The target is the protein component of ribonuclease P from a Chloroflexota bacterium; the sequence shown may be only one domain of it. This small, strongly basic protein partners an RNA in the enzyme that trims precursor tRNAs.

Target: MASNAPKYFANRRERTPFRSTGRTPFRSTKLCSVKRTWRLKKQADVQRVWQEGRAFAHPLVILRVRANGLAQSRAAVVAGKKLGNAVARNRAKRRLREALRPHFPQLPPGQDLVLIARNNVNNVPFAELTAAVQQVLTRAQLLES

The site combines several kinds of surface. Target Gln47, Trp50 and Gln51 sit on a helix, and the strand residues Arg54, Phe56 and Ala57 lie nearby with Ile62. Lys82, Arg118 and Asn119 form a polar, positively charged edge. A binder here has to satisfy positive charge and also cover greasy and aromatic patches.

The binder is an antibody Fv, with a heavy chain (HC) and a light chain (LC). Residues are numbered sequentially along each chain, not by an antibody scheme.

Starting design: VH: QVQLVQSGAEVKKPGSSVKVSCKASGGDDDYNIFSWVRQAPGQGLEWMGWIEDILGTPNYAQKFQGRVIITADESSNTAYMELNSLKSEDTAVYYCAKEEPLDYSLKGNVDVWGLNIWGQGTMVTVSS VL: DIVLTQTPLSLPVSLGDQASISCRSSQSVLHSNGNTLLHWYLQKPGQSPKLLIYKVSNRASGVPDRFSGSGSGTDFTLKISRVEAEDLGVYFCSQDLGTNKYTFGAGTKLELK

Backbone model:
């Protein structure tokens, strides 16, 4: 089923190949299969979001966001040591990435996002976590209300 | 209910260093952004830098780059500011401050704006 | 860097007076997300600063409604409709838009005549 996913502003002259199926949103999943291209990987870029981005807080998650000047939006997830051991932290990061993934095609282009897991992120149903992520994205004006 | 408690006053000689601690308590302790601000006697406020305790990478005001070291211990909710090569001009009250959600109500998704929690201040006197 | 210029530097008042304090920024403090990042702090004698107003006009928790903030562009004003003894102290405007994160105005001392 074709979705109403908008064209990204930064891709104003060249179009990525159209992908339309009835069961998946239009997204570049196949184009990302070699690398997770929406991942914000460089520590310097994450630090820049920390230094220059604006924060939007929720009891389960904090979003920091900054314009990056690139054609694509990117995201990183962060989990602190108080959340638990490495297994708990990796679970929290995975859950946040999963909660973010459905919204990523709808984000405006050129945004760097850092999602910060708060201590209770693993203690709630996934639906509650997806609602929290949607709320901070909406407050940041990255999704329509 | 959130409190920042700083270490006690210090008297230092020129050329030495001082390290001030700031412990956060009474609030959500899983994410802290600590800023350091100083105030010389009779003067205004001067921001020195900040640190987020999970990443542990500080950001410094240009004036203090090379002289100040800001660190954080995530497990104890404590930030530290160390100022090296002290001069008499460094005599000041040193404050830690943090950005904390203004209303922890879940309904509003309160955004963090401004330094809304301040420590009691630490007087550092530099004299021979 | 964004420079904040406060006027007056000293404001003598009688209790019950209306007070008005100005803060002018050297450049816009409007963030691209639509928020104007101009804040006000009060430092009472012998105390730490406290956040009073954030984003031009929003009162921090526990701040009485006799305090109001306004302004746009580069010109901002803090008003106190009826000064009380507990309002005496030094008022600072502040911004956190630029790469230096925070800068403060020089302060305005609100004091009894």
């Amino acid at each position: 089923m074709a979705s109403n996913a908008p064209k990204y502003f930064a891709n104003r002259r060249e179009r990525t190949p159209f992908r339309s199926t009835g069961r998946t949103p239009f997204r570049s999943t196949k184009l990302c299969s070699v690398k997770r291209t929406w991942r914000l990987k460089k520590q310097a870029d994450v630090q820049r979001v920390w230094q220059e981005g604006r924060a939007f807080a929720h009891p389960l998650v904090i979003l920091r966001v900054r314009a990056n000047g690139l054609a694509q939006s990117r995201a990183a997830v962060v989990a602190g040591k108080k959340l638990g051991n490495a297994v708990a932290r990796n679970r929290a990061k995975r859950r946040l990435r999963e909660a973010l993934r459905p919204h990523f095609p709808q984000l405006p282009p050129g945004q760097d996002l850092v999602l910060i897991a708060r201590n209770n992120v693993n203690n709630v149903p996934f639906a509650e976590l997806t609602a929290a992520v949607q709320q901070v994205l909406t407050r940041a004006q990255l999704l329509e209300s | 209910q959130v409190q920042l408690v700083q270490s006690g006053a210090e008297v230092k000689k020129p050329g030495s260093s001082v390290k001030v601690s700031c412990k956060a308590s009474g609030g959500d302790d899983d994410y802290n952004i600590f800023s350091w601000v100083r105030q010389a006697p009779g003067q205004g406020l001067e921001w020195m830098g900040w640190i987020e305790d999970i990443l542990g990478t500080p950001n410094y005001a240009q004036k203090f780059q090379g002289r100040v070291i800001i660190t954080a211990d995530e497990s104890s909710n404590t930030a530290y500011m160390e100022l090296n090569s002290l001069k008499s001009e460094d005599t000041a009250v040193y404050y830690c401050a943090k950005e904390e959600p203004l209303d922890y109500s879940l309904k509003g998704n309160v955004d963090v704006w401004g330094l809304n929690i301040w420590g009691q201040g630490t007087m550092v006197t530099v004299s021979s | 860097d964004i420079v904040l210029t406060q006027t007056p530097l000293s404001l003598p008042v009688s209790l019950g007076d209306q007070a008005s304090i100005s803060c002018r920024s050297s450049q816009s403090v409007l963030h691209s997300n639509g928020n104007t990042l101009l804040h006000w702090y009060l430092q009472k004698p012998g105390q730490s600063p406290k956040l009073l107003i954030y984003k031009v006009s929003n009162r921090a928790s526990g701040v009485p409604d006799r305090f109001s903030g306004s302004g746009s562009g580069t010109d901002f004003t803090l008003k106190i409709s009826r000064v009380e003894a507990e309002d005496l102290g030094v008022y600072f405007c502040s911004q956190d838009l630029g790469t230096n994160k925070y800068t403060f105005g020089a302060g305005t001392k609100l004091e009894l005549k």

Every structure and every effect on binding described here comes from a structure prediction model judging its own interfaces; nothing was measured in a laboratory. Each mutant is compared with the baseline, meaning the best design so far, which at first is the starting design.

What does HC Y31Q + HC Y104F + HC V110M do? In the baseline, HC Tyr31 in CDR-H1 lies against target Ile62 and Ile116. In CDR-H3, HC Tyr104 hydrogen-bonds to target Arg118, while HC Val110 only grazes target Ala57.

Result: The mutant is predicted to bind more weakly, so the baseline stays. The model settles on no reliable pose, and the new contacts can't be read. Glutamine is probably a poorer partner than tyrosine for two isoleucines, but the three substitutions can't be separated.

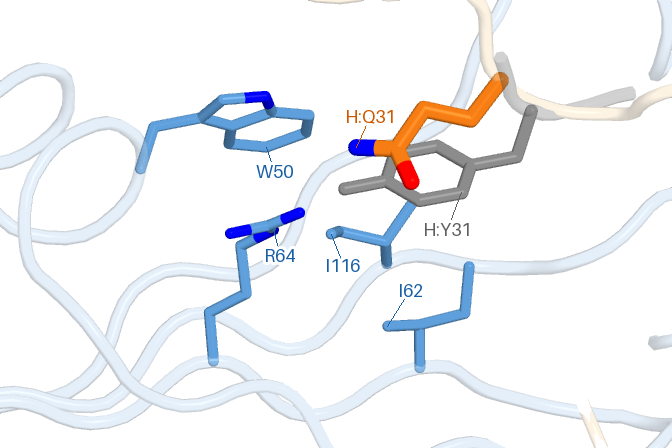
HC Y31Q, with the old side chain in gray, the new one in orange and target Trp50, Ile62, Arg64 and Ile116 in blue. Throughout, dashed lines are the polar contacts of just the one model drawn; a bond that most other predictions lack is treated as absent in the text.

Does LC T99G change the light chain's fit? LC Thr99 is in CDR-L3 and has no steady contact with the target.

Result: Computed binding goes up, and this mutant becomes the baseline. LC Gly99 now lightly touches target Gly53 and Arg54, although LC His31 loses its contact with Arg54. Glycine's small size may let the loop sit closer to the target.

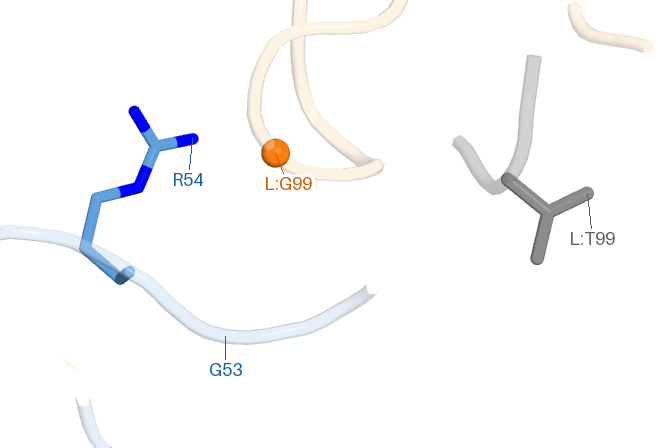
LC T99G near target Gly53 and Arg54, with the old binder laid onto the new pose.

What if a lysine in CDR-H3 becomes neutral, through HC K107N? HC Lys107 makes no steady contact with the target in the baseline.

Result: Predicted affinity is much lower, and the baseline is kept. The model gives no trustworthy pose for the mutant. Since the lysine had no steady contact to lose, the contacts don't explain the size of the drop.

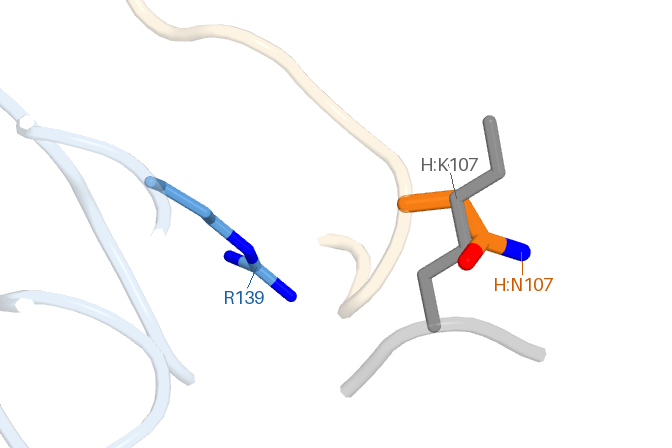
HC K107N, shown with target Arg139.

How does the interface respond to HC D30E + LC G98S + LC K101L? HC Asp30 in CDR-H1 forms a salt bridge with target Arg118, and its side chain hydrogen-bonds to the backbone of target Asn119. LC Gly98 and LC Lys101, both in CDR-L3, make only light contact with target Gln51.

Result: This is expected to be a much weaker binder, and the baseline is unchanged. Again there is no dependable pose to inspect. Glutamate keeps the negative charge but is longer than aspartate, which may not suit this spot; either light-chain substitution could equally be responsible.

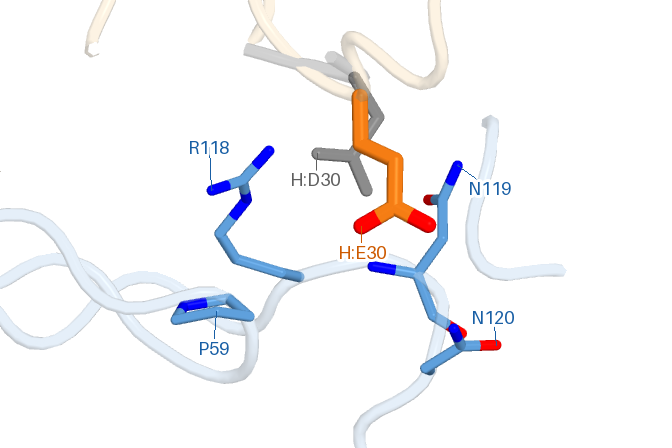
HC D30E beside target Pro59, Arg118, Asn119 and Asn120, with the mutant laid onto the earlier design's pose.

Can CDR-H3 take a large aromatic residue while CDR-L3 swaps its lysine, as in HC G108W + LC K101H? HC Gly108 has no steady target contact, and LC Lys101 just brushes target Gln51.

Result: The pair is expected to reduce affinity sharply, so the baseline holds. No pose is predicted with confidence. Tryptophan is far bulkier than glycine and may not fit, though the histidine could share the blame.

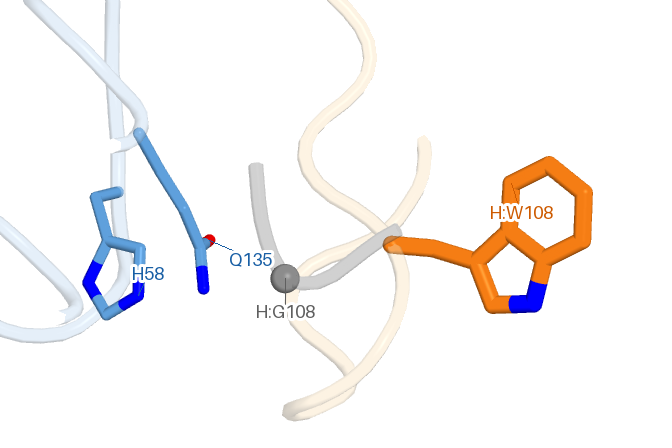
HC G108W, with target His58 and Gln135.

What comes of HC D29T + HC P101M? In this baseline HC Asp29 in CDR-H1 has no steady contact, and HC Pro101 in CDR-H3 only skims target Ala57.

Result: The mutant is predicted to bind far more tightly and becomes the baseline. HC Met101 now rests against target Ala55, Ala57 and Ile62, and the backbone of HC Thr29 hydrogen-bonds to target Lys82. HC Leu102 reaches target His58 and the backbone of LC Gly99 hydrogen-bonds to target Arg54, while HC Asp111 lets go of target Phe56. Methionine's long, greasy side chain plausibly suits the apolar patch, but the two substitutions arrive together and share the credit.

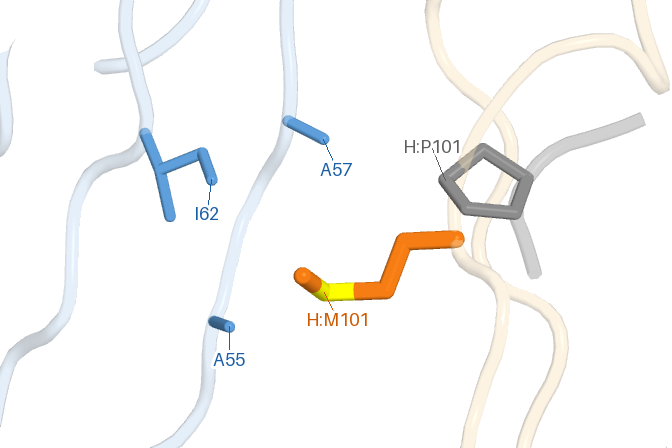
HC P101M at target Ala55, Ala57 and Ile62.

Is a greasy side chain enough at HC position 31? The mutant is HC Y31L + LC G99Q. HC Tyr31 now touches target Trp50, Ile62 and Ile116, and the backbone of LC Gly99 hydrogen-bonds to target Arg54.

Result: Computed binding goes down steeply, and the baseline remains. HC Leu31 keeps only Ile62, and LC Gln99 has no steady contact. HC Asp53 gains a salt bridge with target Lys82, but LC Asp96 loses its salt bridge with Arg54 and LC Asn100 its hydrogen bond to target Arg64. Leucine lacks tyrosine's broad aromatic ring, which may be part of the reason; the light-chain change may be another.

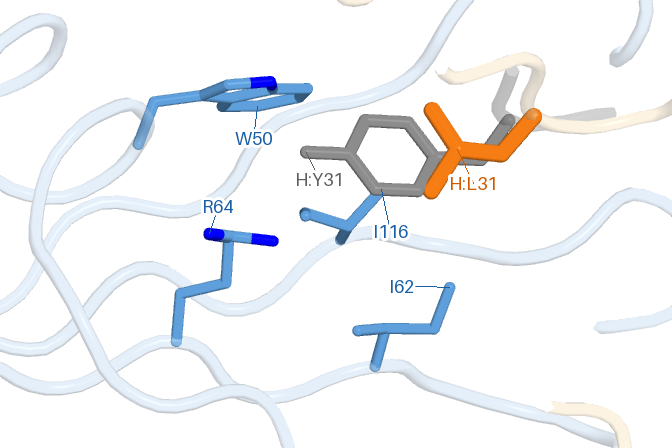
HC Y31L among target Trp50, Ile62, Arg64 and Ile116.

What happens with HC D30E + HC L55I + HC T57G? HC Asp30 still pairs with target Arg118 and Asn119. In CDR-H2, HC Leu55 lies on target Trp50 and HC Thr57 on target Gln47.

Result: Affinity is predicted to be much lower, and the baseline stands. HC Glu30 keeps the aspartate's contacts and adds a backbone hydrogen bond to target Lys82. HC Ile55 touches Trp50 and Ile116, while HC Gly57 has only faint contacts. Elsewhere, the backbone hydrogen bonds from HC Glu74 to Lys82 and from LC Gly99 to Arg54 disappear. Glycine offers no side chain to cover the helix, but these contacts don't clearly account for so large a loss.

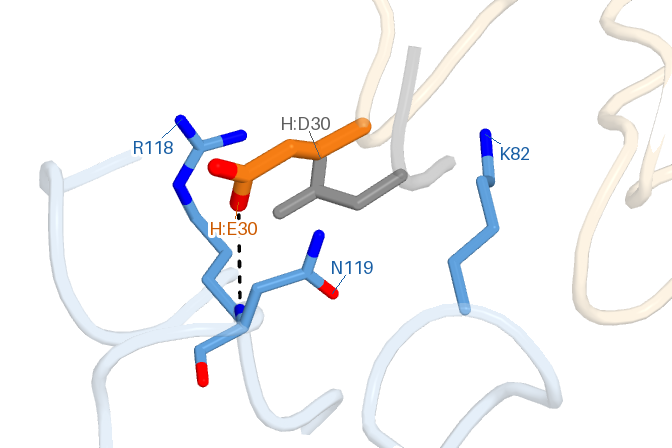
HC D30E with target Lys82, Arg118 and Asn119.

Does added positive charge in CDR-L1 matter, as in LC S32K? LC Ser32 has no steady contact with the target.

Result: Predicted affinity is essentially unchanged, and the baseline is not replaced. LC Lys32 makes no steady contact either, although the backbone of HC Thr57 picks up a hydrogen bond to target Gln51. The position probably lies too far from the interface to matter much.

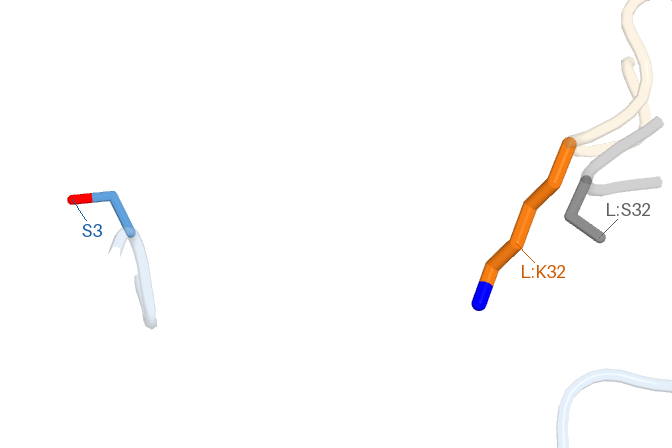
LC S32K, shown with target Ser3.

What does a polar residue do over the target's tryptophan, in HC L55Q? HC Leu55 rests on target Trp50.

Result: This mutant is expected to be a stronger binder, and it becomes the baseline. HC Gln55 keeps the contact with Trp50. The backbones of HC Thr57 and HC Gly108 now hydrogen-bond to target Gln51 and Arg139, while HC Thr57 gives up its contact with Gln47. A polar side chain may simply be more at home on this glutamine-rich helix.

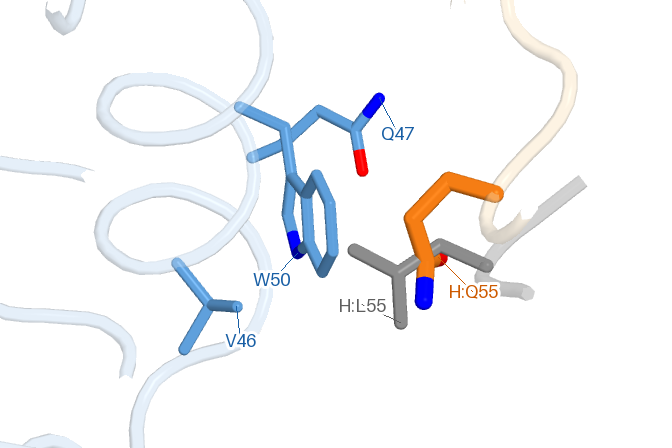
HC L55Q above target Val46, Gln47 and Trp50.

What if a charge is removed from CDR-H1 and another added in CDR-L1, through HC D28N + LC N33D? HC Asp28 forms a salt bridge with target Arg118. LC Asn33 lightly touches target Arg54, Phe56, Ala140 and Gln141.

Result: The mutant is predicted to bind much more weakly, leaving the baseline in place. HC Asn28 retains only a faint contact with Arg118, and LC Asp33 only a faint one with Arg54. Backbone hydrogen bonds from HC Thr29 and HC Thr57 are lost, as is the contact between HC Leu102 and target Ala57. Neutral asparagine can't form the salt bridge, a likely cost, though the light-chain substitution may add to it.

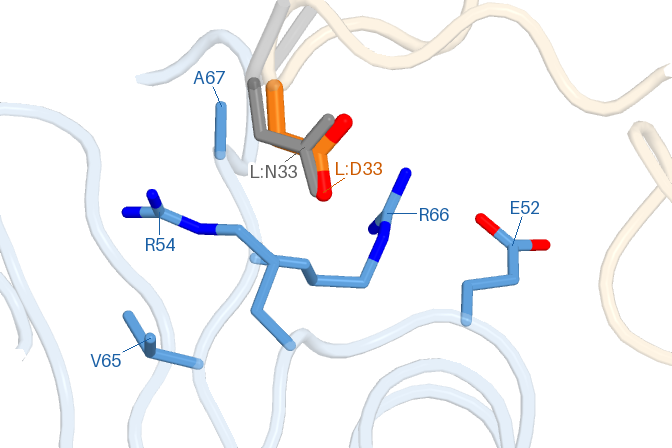
LC N33D near target Glu52, Arg54, Val65, Arg66 and Ala67, with the old binder laid onto the new pose.

Will a smaller aromatic residue serve in CDR-H3, as in HC W113Y? HC Trp113 covers target Arg54 and Phe56.

Result: Computed binding falls a long way, and the baseline is retained. HC Tyr113 still touches Arg54 but no longer Phe56. The whole pose shifts, and the backbone hydrogen bonds from HC Thr57 to Gln51 and HC Glu74 to Lys82 vanish. Tyrosine's smaller ring probably covers too little here.

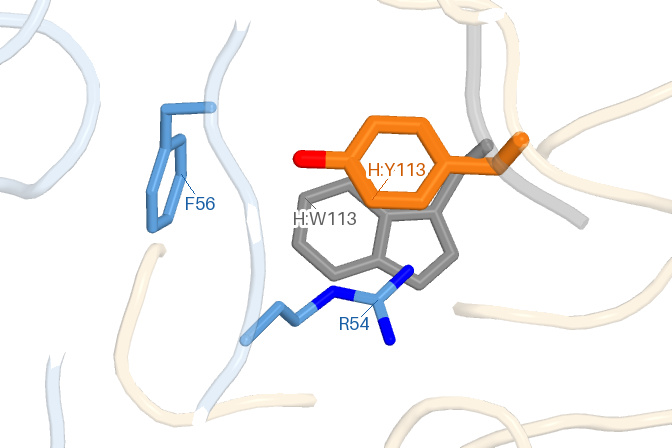
HC W113Y against target Arg54 and Phe56.

What does LC G99T do, now that the surrounding interface has changed? The backbone of LC Gly99 hydrogen-bonds to target Arg54.

Result: The substitution is expected to reduce affinity greatly, so the baseline stays. LC Thr99 merely grazes target Glu52, and the bond to Arg54 is gone. HC Tyr31 also loses a hydrogen bond to target Arg64, and HC Ile54 its contact with Trp50. Threonine's extra bulk may keep the loop from settling against the target.

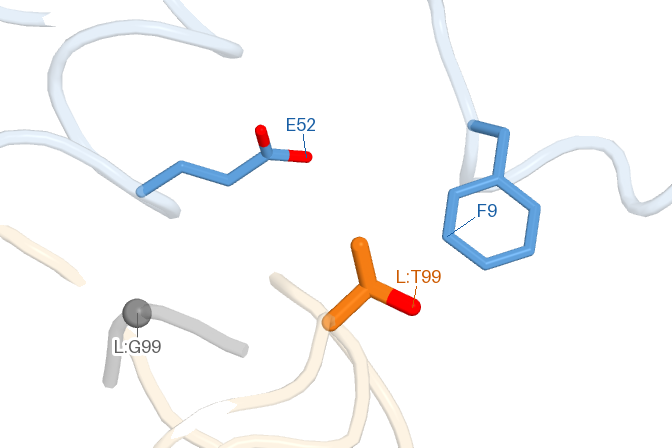
LC G99T near target Phe9 and Glu52, with the old binder laid onto the new pose.

How do three changes across both chains combine in HC T57V + HC V110G + LC L37Y? The backbone of HC Thr57 hydrogen-bonds to target Gln51, HC Val110 skims target Arg139, and LC Leu37 in CDR-L1 lies against target Arg54.

Result: Predicted affinity is higher, and the mutant becomes the baseline. HC Val57 keeps the backbone hydrogen bond, and HC Gly110 has no steady contact. LC Tyr37 stays against Arg54 and adds a hydrogen bond to it, joined by one from the backbone of LC Leu97. Tyrosine's polar hydroxyl suits arginine, a plausible part of a gain shared by three substitutions.

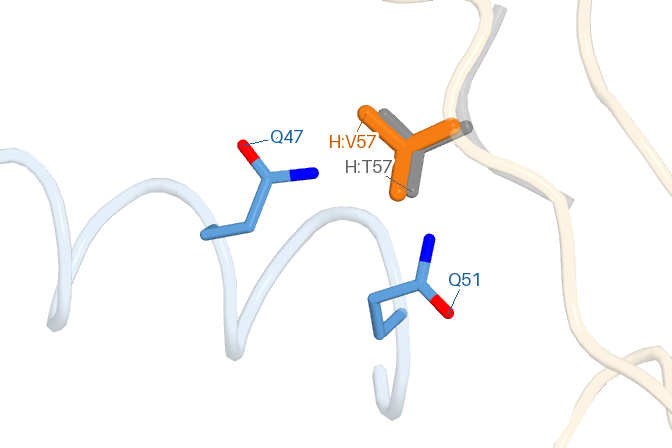
HC T57V with target Gln47 and Gln51.

Do a greasy residue in CDR-H2 and an acid in CDR-L1 work together, as HC Q55L + LC Y37E? HC Gln55 lies on target Trp50, and LC Tyr37 both covers and hydrogen-bonds to target Arg54.

Result: The mutant is predicted to be a weaker binder, and the baseline is not replaced. HC Leu55 touches Gln47 and Trp50, but LC Glu37 finds no steady contact, despite a charge opposite to arginine's. The pose shifts: HC Tyr104 gains target Arg139, while HC Tyr31 loses Trp50 and HC Val57 its backbone hydrogen bond. Losing tyrosine's hold on Arg54 may contribute, but the two changes aren't separated.

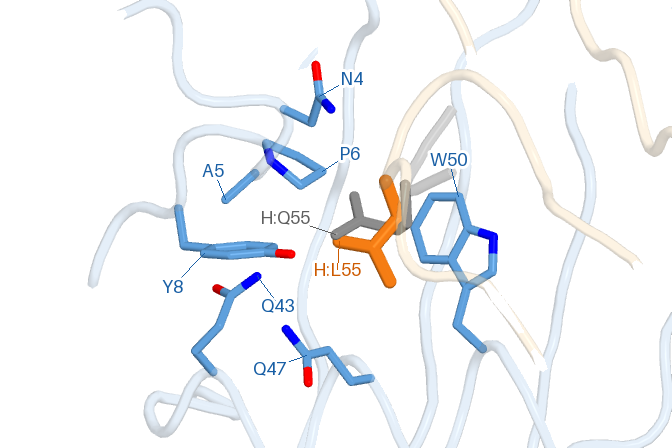
HC Q55L near target Asn4, Ala5, Pro6, Tyr8, Gln43, Gln47 and Trp50.

The best design overall is therefore the mutant that brought in HC T57V + HC V110G + LC L37Y, on top of the earlier gains. Its predicted affinity is far higher than the starting design's.

Final design: VH: QVQLVQSGAEVKKPGSSVKVSCKASGGDTDYNIFSWVRQAPGQGLEWMGWIEDIQGVPNYAQKFQGRVIITADESSNTAYMELNSLKSEDTAVYYCAKEEMLDYSLKGNGDVWGLNIWGQGTMVTVSS VL: DIVLTQTPLSLPVSLGDQASISCRSSQSVLHSNGNTYLHWYLQKPGQSPKLLIYKVSNRASGVPDRFSGSGSGTDFTLKISRVEAEDLGVYFCSQDLGGNKYTFGAGTKLELK

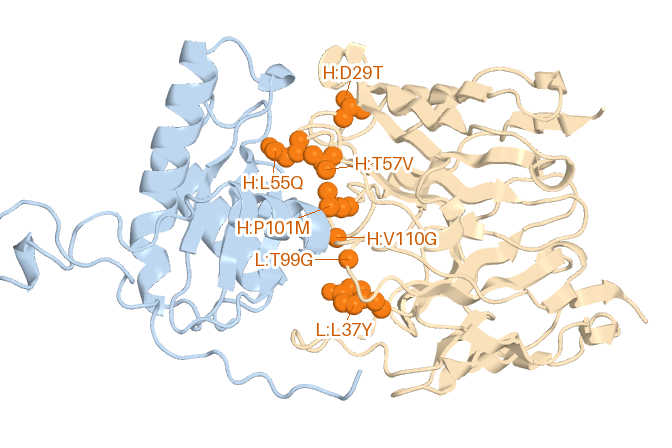
The whole final complex, with the target in pale blue, the binder in pale orange and the side chains that differ from the start as orange spheres.

What does this target want from a binder? The predictions favor acids in CDR-H1 facing Arg118: aspartate at HC 28 and 30. Neutralizing the first, or lengthening the second to glutamate, appears only in weaker combinations, so the evidence is suggestive. HC 31 seems to want tyrosine, which spans Trp50, Ile62 and Ile116; glutamine and leucine both came with losses, though never alone.

The clearest lessons come from single substitutions. HC 113 favors tryptophan over tyrosine, against Arg54 and Phe56. LC 99 favors glycine over threonine, in two different backgrounds. HC 55 favors glutamine over leucine on Trp50, and HC Lys107 is best left alone, for reasons the contacts don't show.

Less certain, because partners changed too, are a long greasy residue such as methionine at HC 101, for the Ala55, Ala57 and Ile62 patch, and tyrosine at LC 37, for Arg54. The predictions advise against bulk at LC 99, and more tentatively at HC 108. They also caution against trusting charge alone: an acid near an arginine helps only if it actually reaches it.